Replacements in a minibinder against a DUF5714 domain protein

The target was a DUF5714 domain-containing protein from Bacillota.

Target sequence: MDYLSNLENDMKEICDDCCQKGSDNCNYRKCNIGFSKYVVENIKNKAIKSIEDGENLIPKDDLKYYEDKIIARGIANICKLCKECNTNHSENCVIALTRRSLEYTQLKDKIDYPGNILMYLMNVSKQNIELAQSIKNEYAHL

Starting binder sequence: SLEAERDRLKAEAKAALRGYGRATGDQRLVRRLMKIVDYAAGNFTLENSIDLYQFIIEAAKGDKELLELLADVYEEFGN

All structures and outcomes came from comparing computed models of the complex, and none was measured.

The first mutant changed binder lysine 35 to arginine, and its predicted binding was probably indistinguishable from that of the starting sequence. Neither side chain, on helix 2, kept steady contact with the target. The start remained the parent sequence, the one on which further replacements were made.

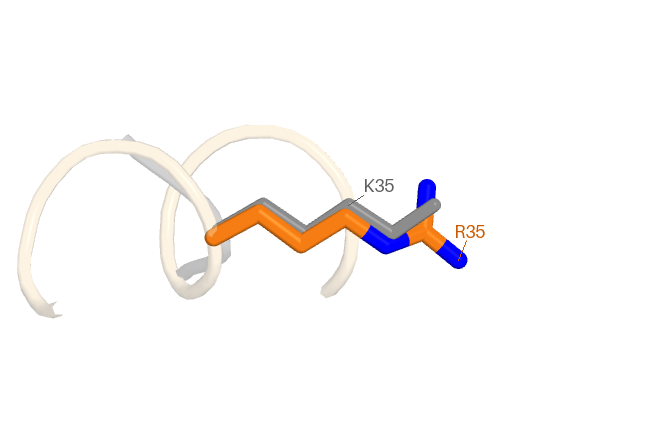
Lysine 35 to arginine, with the old side chain gray and the new one orange; target residues, blue in close-ups, were too distant to draw. Only one of the repeated predictions is pictured each time, with dashes for its possible hydrogen bonds; some don't hold up in repeat predictions, and the text doesn't count them.

With leucine 70 changed to methionine, the binder was predicted to associate less readily than the parent sequence. Leu70, on helix 4, rested against target Leu118, whereas methionine lay against target Met122. Binder Glu65 gained a hydrogen bond to target Gln133 and binder Leu69 reached Met122, but these apparently did not make up for losing the branched side chain beside Leu118.

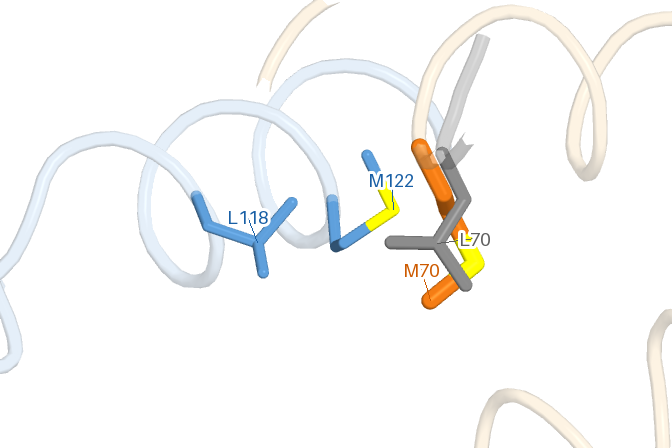
Leucine 70 to methionine, with target Leu118 and Met122.

Changing leucine 52 to threonine and phenylalanine 55 to serine made the predicted hold far looser. These helix 3 residues had covered target methionines, Leu52 on Met119 and Phe55 on Met122 and nearby Lys126. The mutant could not be placed reliably on the target. Small polar side chains presumably covered that greasy surface poorly, though neither replacement could be blamed alone.

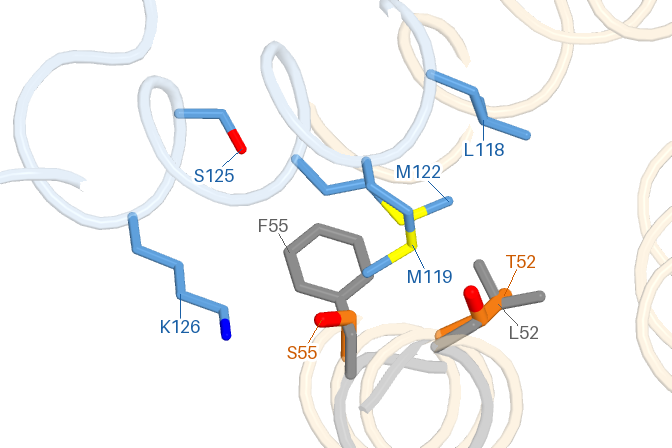
Leucine 52 to threonine and phenylalanine 55 to serine, with target Leu118, Met119, Met122, Ser125 and Lys126.

Asparagine 48 to aspartate, together with glutamate 76 to phenylalanine, gave far tighter predicted binding. Position 48, on helix 3, touched target Met119 before and after. On helix 4, Glu76 had only grazed target Ala140, while phenylalanine lay against Lys136, Tyr139 and Ala140. A lysine's aliphatic stem, an aromatic ring and a methyl group made a plausible seat for it, but this pair alone could not apportion the credit. Both replacements entered the parent sequence.

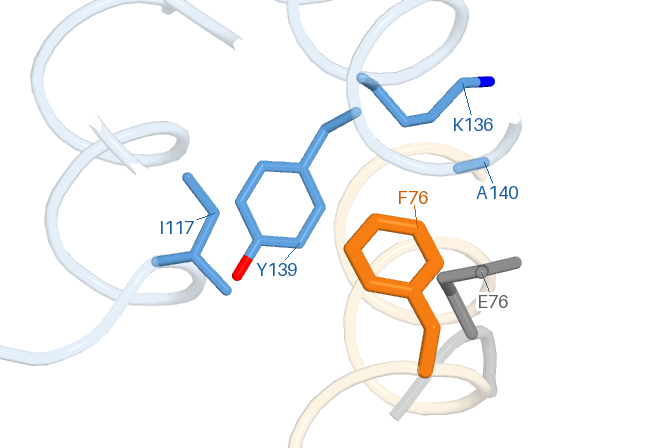
Glutamate 76 to phenylalanine, with target Ile117, Lys136, Tyr139 and Ala140.

The mutant carrying valine 73 to isoleucine and phenylalanine 77 to histidine was expected to associate far less readily than the new parent sequence. Ile73, on helix 4, kept valine's target partners, Ile117, Leu118, Leu121 and Lys136. In the following loop, Phe77 had leaned on target Asn116 and Leu118, whereas the more polar histidine only brushed Lys83 and Ile117. Lost ring packing seemed a likely cause, although crowding by isoleucine could not be excluded.

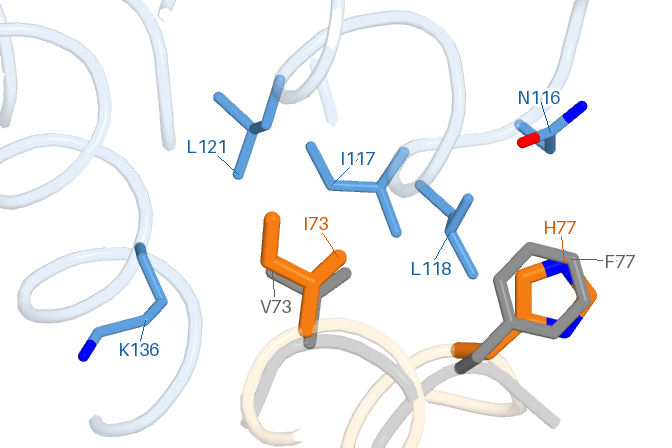
Valine 73 to isoleucine and phenylalanine 77 to histidine, with target Asn116, Ile117, Leu118, Leu121 and Lys136.

Returning phenylalanine 76 to glutamate greatly loosened the modelled hold. Packing against target Lys136, Tyr139 and Ala140 shrank to a glancing touch on Ala140, and binder Asp72 lost its salt bridge to Lys136. Because binder Asp48 was still present, this mutant isolated position 76 and suggested that the ring had supplied much of the earlier gain.

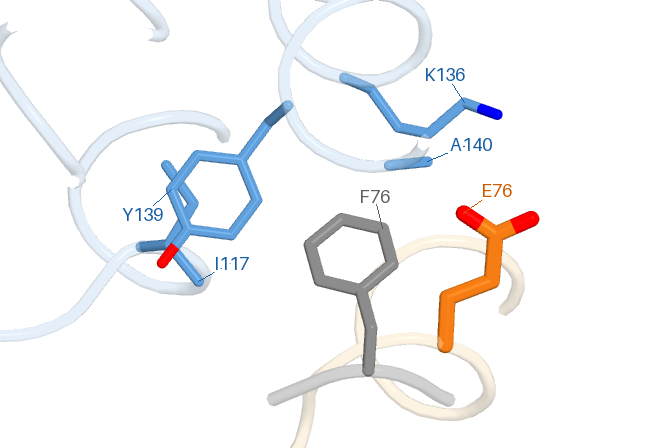
Phenylalanine 76 to glutamate, with target Ile117, Lys136, Tyr139 and Ala140.

Glycine 78 to phenylalanine came out far looser than the parent sequence in the prediction. Neither residue at this loop position had a steady target partner, but neighbouring binder Phe77 came away from target Asn116 and Leu118. The bulky newcomer may have rearranged the loop that presented Phe77.

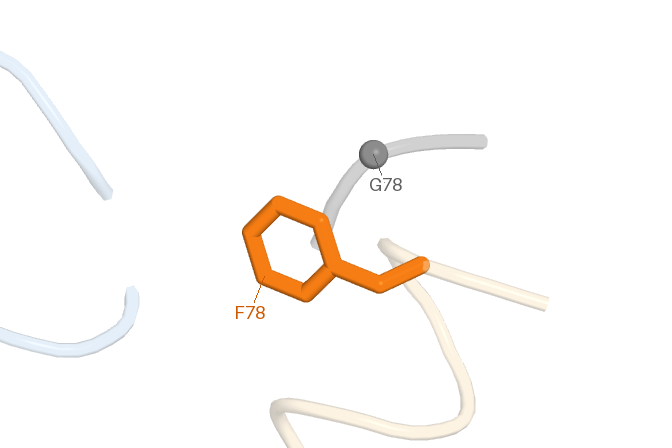
Glycine 78 to phenylalanine, with no target residue near enough to draw.

With leucine 69 changed to tryptophan, the binder was predicted to associate far less readily. Leu69, on helix 4, had fitted against target Ala132 and Lys136, and the mutant had no dependable bound arrangement. The indole was probably too large for that space, although there were no reliable new contacts to confirm it.

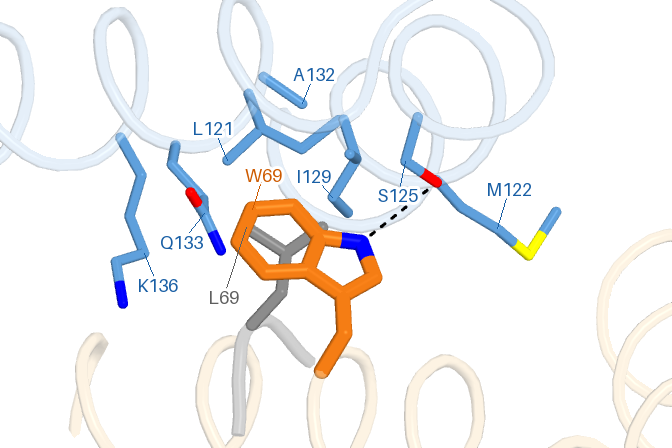
Leucine 69 to tryptophan, with target residues including Ile129, Ala132, Gln133 and Lys136.

The change of phenylalanine 77 to leucine left the computed hold much looser. Leucine settled on target Ile117 instead of Asn116 and Leu118, while binder Leu69 lost target Ala132 and binder Val73 lost Ile117. Hydrophobicity alone seemed insufficient here. As with histidine, the result was consistent with a need for the broad, nonpolar face of a phenyl ring.

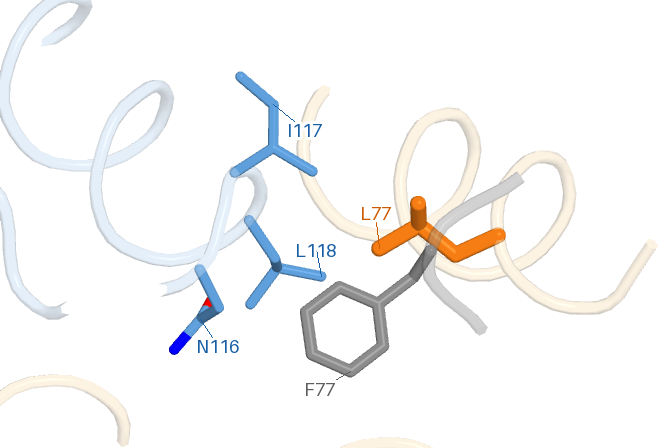
Phenylalanine 77 to leucine, with target Asn116, Ile117 and Leu118.

Valine 73 to tryptophan gave far looser predicted binding than the parent sequence. The indole gave up target Ile117, reached Ser125 and Ala132, and formed a hydrogen bond to Gln133. Its neighbours paid for that reach, as binder Leu69 lost target Ala132 and Lys136, and binder Leu70 lost target Met122. A compact residue probably let the rest of helix 4 seat properly.

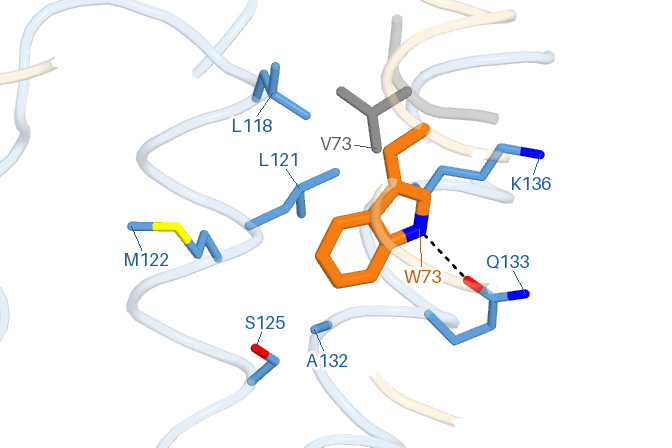
Valine 73 to tryptophan, with target residues including Leu118, Leu121, Ser125, Ala132, Gln133 and Lys136.

The phenylalanine 55 to valine mutant was expected to associate much less readily. Valine still touched target Met122 but fell short of Lys126, and binder Leu66 lost target Ile129. Like the earlier serine, valine probably lacked the size to span the methionine and the lysine's stem.

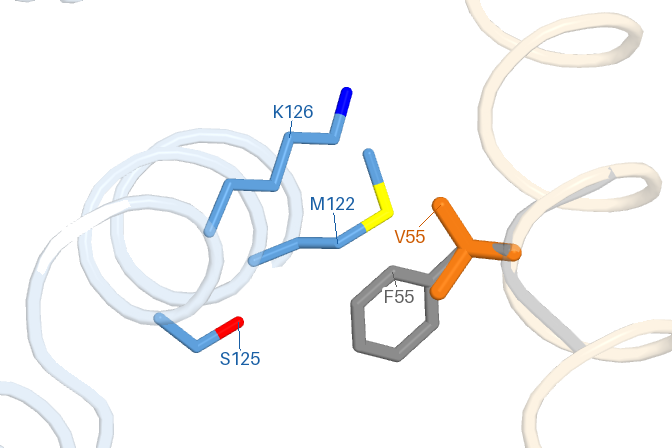
Phenylalanine 55 to valine, with target Met122, Ser125 and Lys126.

Changing phenylalanine 44 to methionine loosened the predicted hold by a wide margin. From its loop, Phe44 had covered target Leu118 and Met119, and methionine kept only Met119. Binder Phe77 also lost target Asn116 and Leu118, which suggested that the two rings depended on a shared packing arrangement around Leu118.

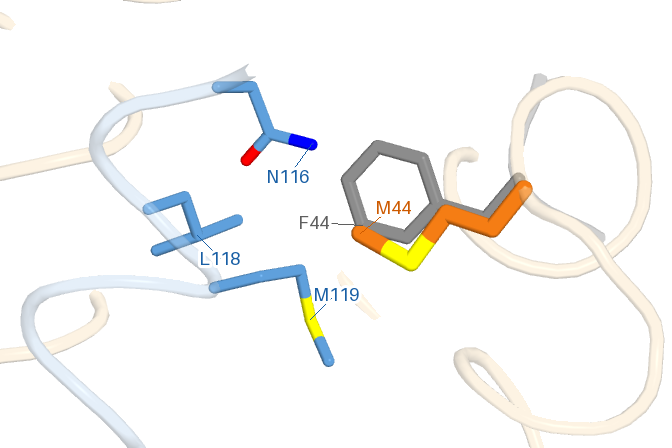
Phenylalanine 44 to methionine, with target Asn116, Leu118 and Met119.

Leucine 66 to lysine was predicted to bind more tightly than the parent sequence. Leu66, on helix 4, had rested on target Ile129, while lysine only skimmed Ser125, Lys126 and Ile129. These contacts did not explain the gain, though a flexible, charged side chain may have suited a partly exposed position. Lys66 was carried forward in the parent sequence.

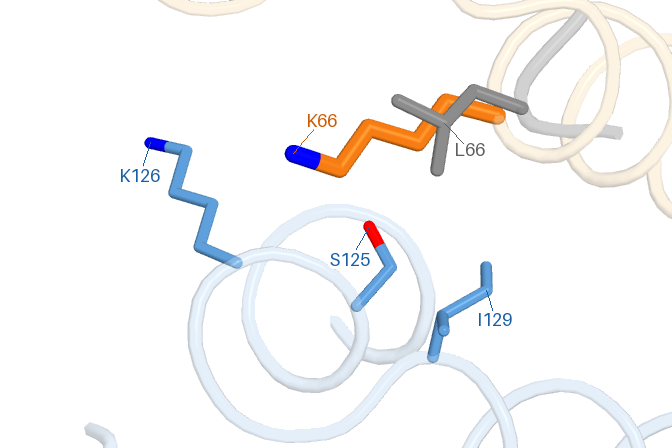
Leucine 66 to lysine, with target Ser125, Lys126 and Ile129.

With glycine 78 changed to valine, the binder was predicted to associate about as readily as this parent sequence. The Gly78 backbone now made a hydrogen bond to target Lys83, and valine kept no steady contact, so that bond seemed to matter little. The loop apparently accommodated valine better than the larger phenylalanine, albeit in a different parent sequence. Glycine stayed.

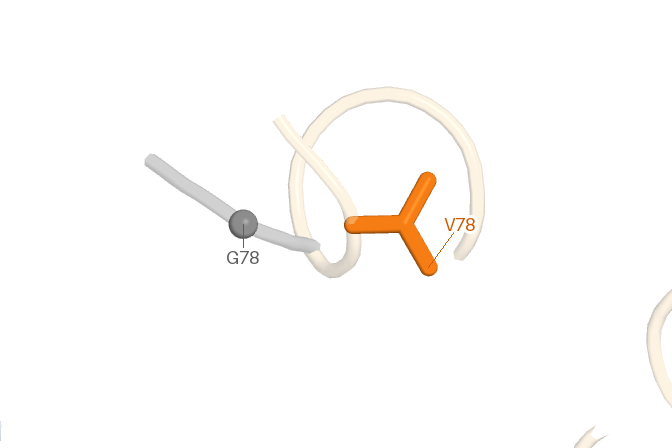
Glycine 78 to valine, with no target residue near enough to draw.

The change of leucine 69 to isoleucine made the modelled hold looser. Contact shifted from target Ala132 and Lys136 to Ile129 and Gln133. Since the two side chains are isomers, the position of the branch probably mattered. Together with the tryptophan result, this pointed to a site selective for both shape and size.

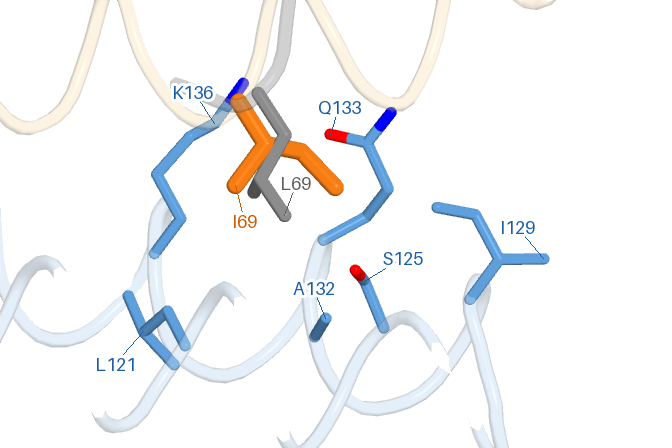
Leucine 69 to isoleucine, with target residues including Ile129, Ala132, Gln133 and Lys136.

Asparagine 79 to glutamine was probably indistinguishable from the parent sequence in predicted binding. The binder's terminal residue lost its backbone hydrogen bond to target Lys83 and found no lasting substitute. A bond at a chain end, where water competes easily, may have been worth little. Asparagine was retained.

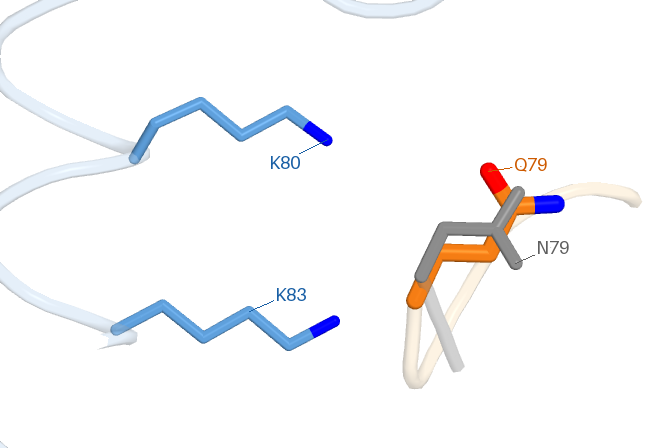
Asparagine 79 to glutamine, with target Lys80 and Lys83.

The phenylalanine 76 to tyrosine mutant was expected to associate about as readily as the parent sequence. Tyrosine preserved the aromatic ring that glutamate had lacked, yet it made no steady contact with target Lys136, Tyr139 or Ala140. The contacts therefore did not account for the tolerance. Phenylalanine stayed.

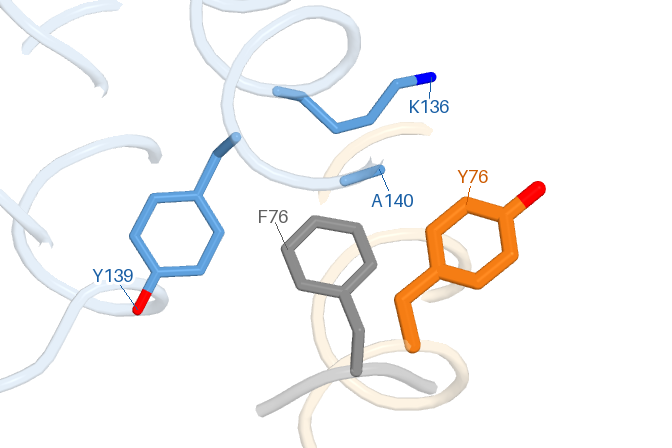
Phenylalanine 76 to tyrosine, with target Lys136, Tyr139 and Ala140.

Changing aspartate 51 to leucine loosened the computed hold. Both side chains, on helix 3, only grazed target Met119 and Met122, so the added hydrophobicity bought no packing. Meanwhile binder Leu70 lost its packing against Met122, as did binder Asp72 against target Lys136, suggesting an indirect disturbance of helix 4.

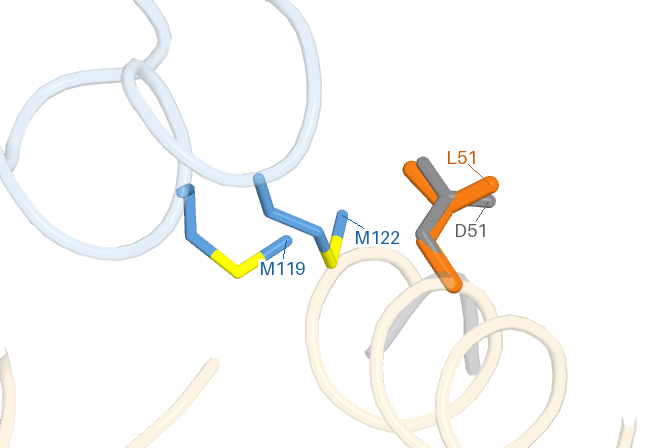
Aspartate 51 to leucine, with target Met119 and Met122.

Glutamate 5 to arginine, combined with phenylalanine 76 to glutamate, gave far looser predicted binding. Glu5, on helix 1, had no steady target partner, whereas Phe76 had lain against target Lys136, Tyr139 and Ala140. The mutant's placement was uncertain. Losing the ring had already been costly alone and probably mattered again, while the arginine's share remained unknown.

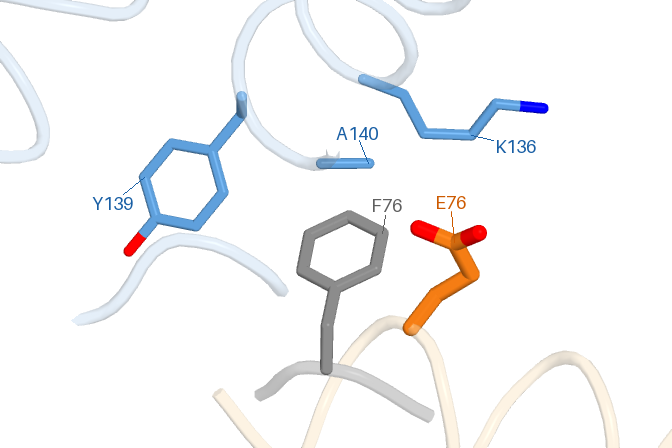
Phenylalanine 76 to glutamate, with the mutant laid onto the parent sequence's pose beside target Lys136, Tyr139 and Ala140.

The best design overall carried asparagine 48 to aspartate, leucine 66 to lysine and glutamate 76 to phenylalanine. It ranked far above the start in predicted binding, and its interface was modelled with confidence.

Final binder sequence: SLEAERDRLKAEAKAALRGYGRATGDQRLVRRLMKIVDYAAGNFTLEDSIDLYQFIIEAAKGDKEKLELLADVYEFFGN

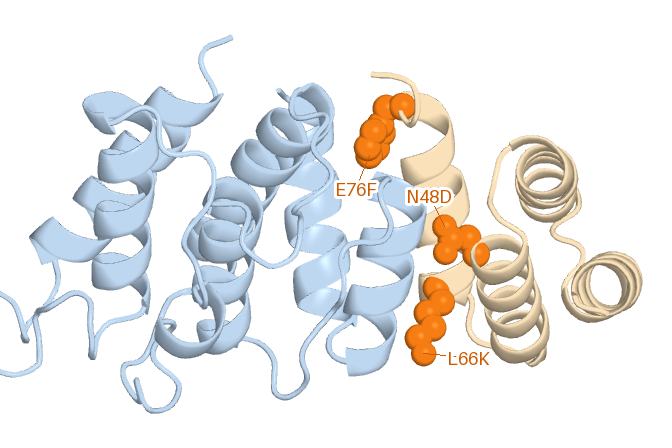
The whole final complex, with the target pale blue, the binder pale orange and the changed side chains, Asp48, Lys66 and Phe76, as orange spheres.

The predictions favored a binder that covered the target's hydrophobic stretch from Ile117 to Met122 with closely fitted nonpolar side chains. Phenylalanine was preferred at binder positions 44 and 77, around target Leu118, and at 55, across target Met122 and Lys126. Along helix 4 they favored leucine at 69 and 70, a compact valine at 73, and an aromatic residue at 76, where phenylalanine met target Lys136, Tyr139 and Ala140 and tyrosine scored about as well. Binder Leu52, Tyr74 and the salt-bridging Asp72 also lined the interface, though none was varied alone. Lysine was preferred to leucine at 66, while binder positions 35 and 79 tolerated conservative replacements.

The predictions disfavored trading the interface rings for smaller or charged side chains, putting tryptophan at binder position 69 or 73, and placing phenylalanine at 78 or leucine at 51. Extra bulk or hydrophobicity was no advantage in itself, particularly where it came at the expense of the packing that helix 4 and its following loop already made.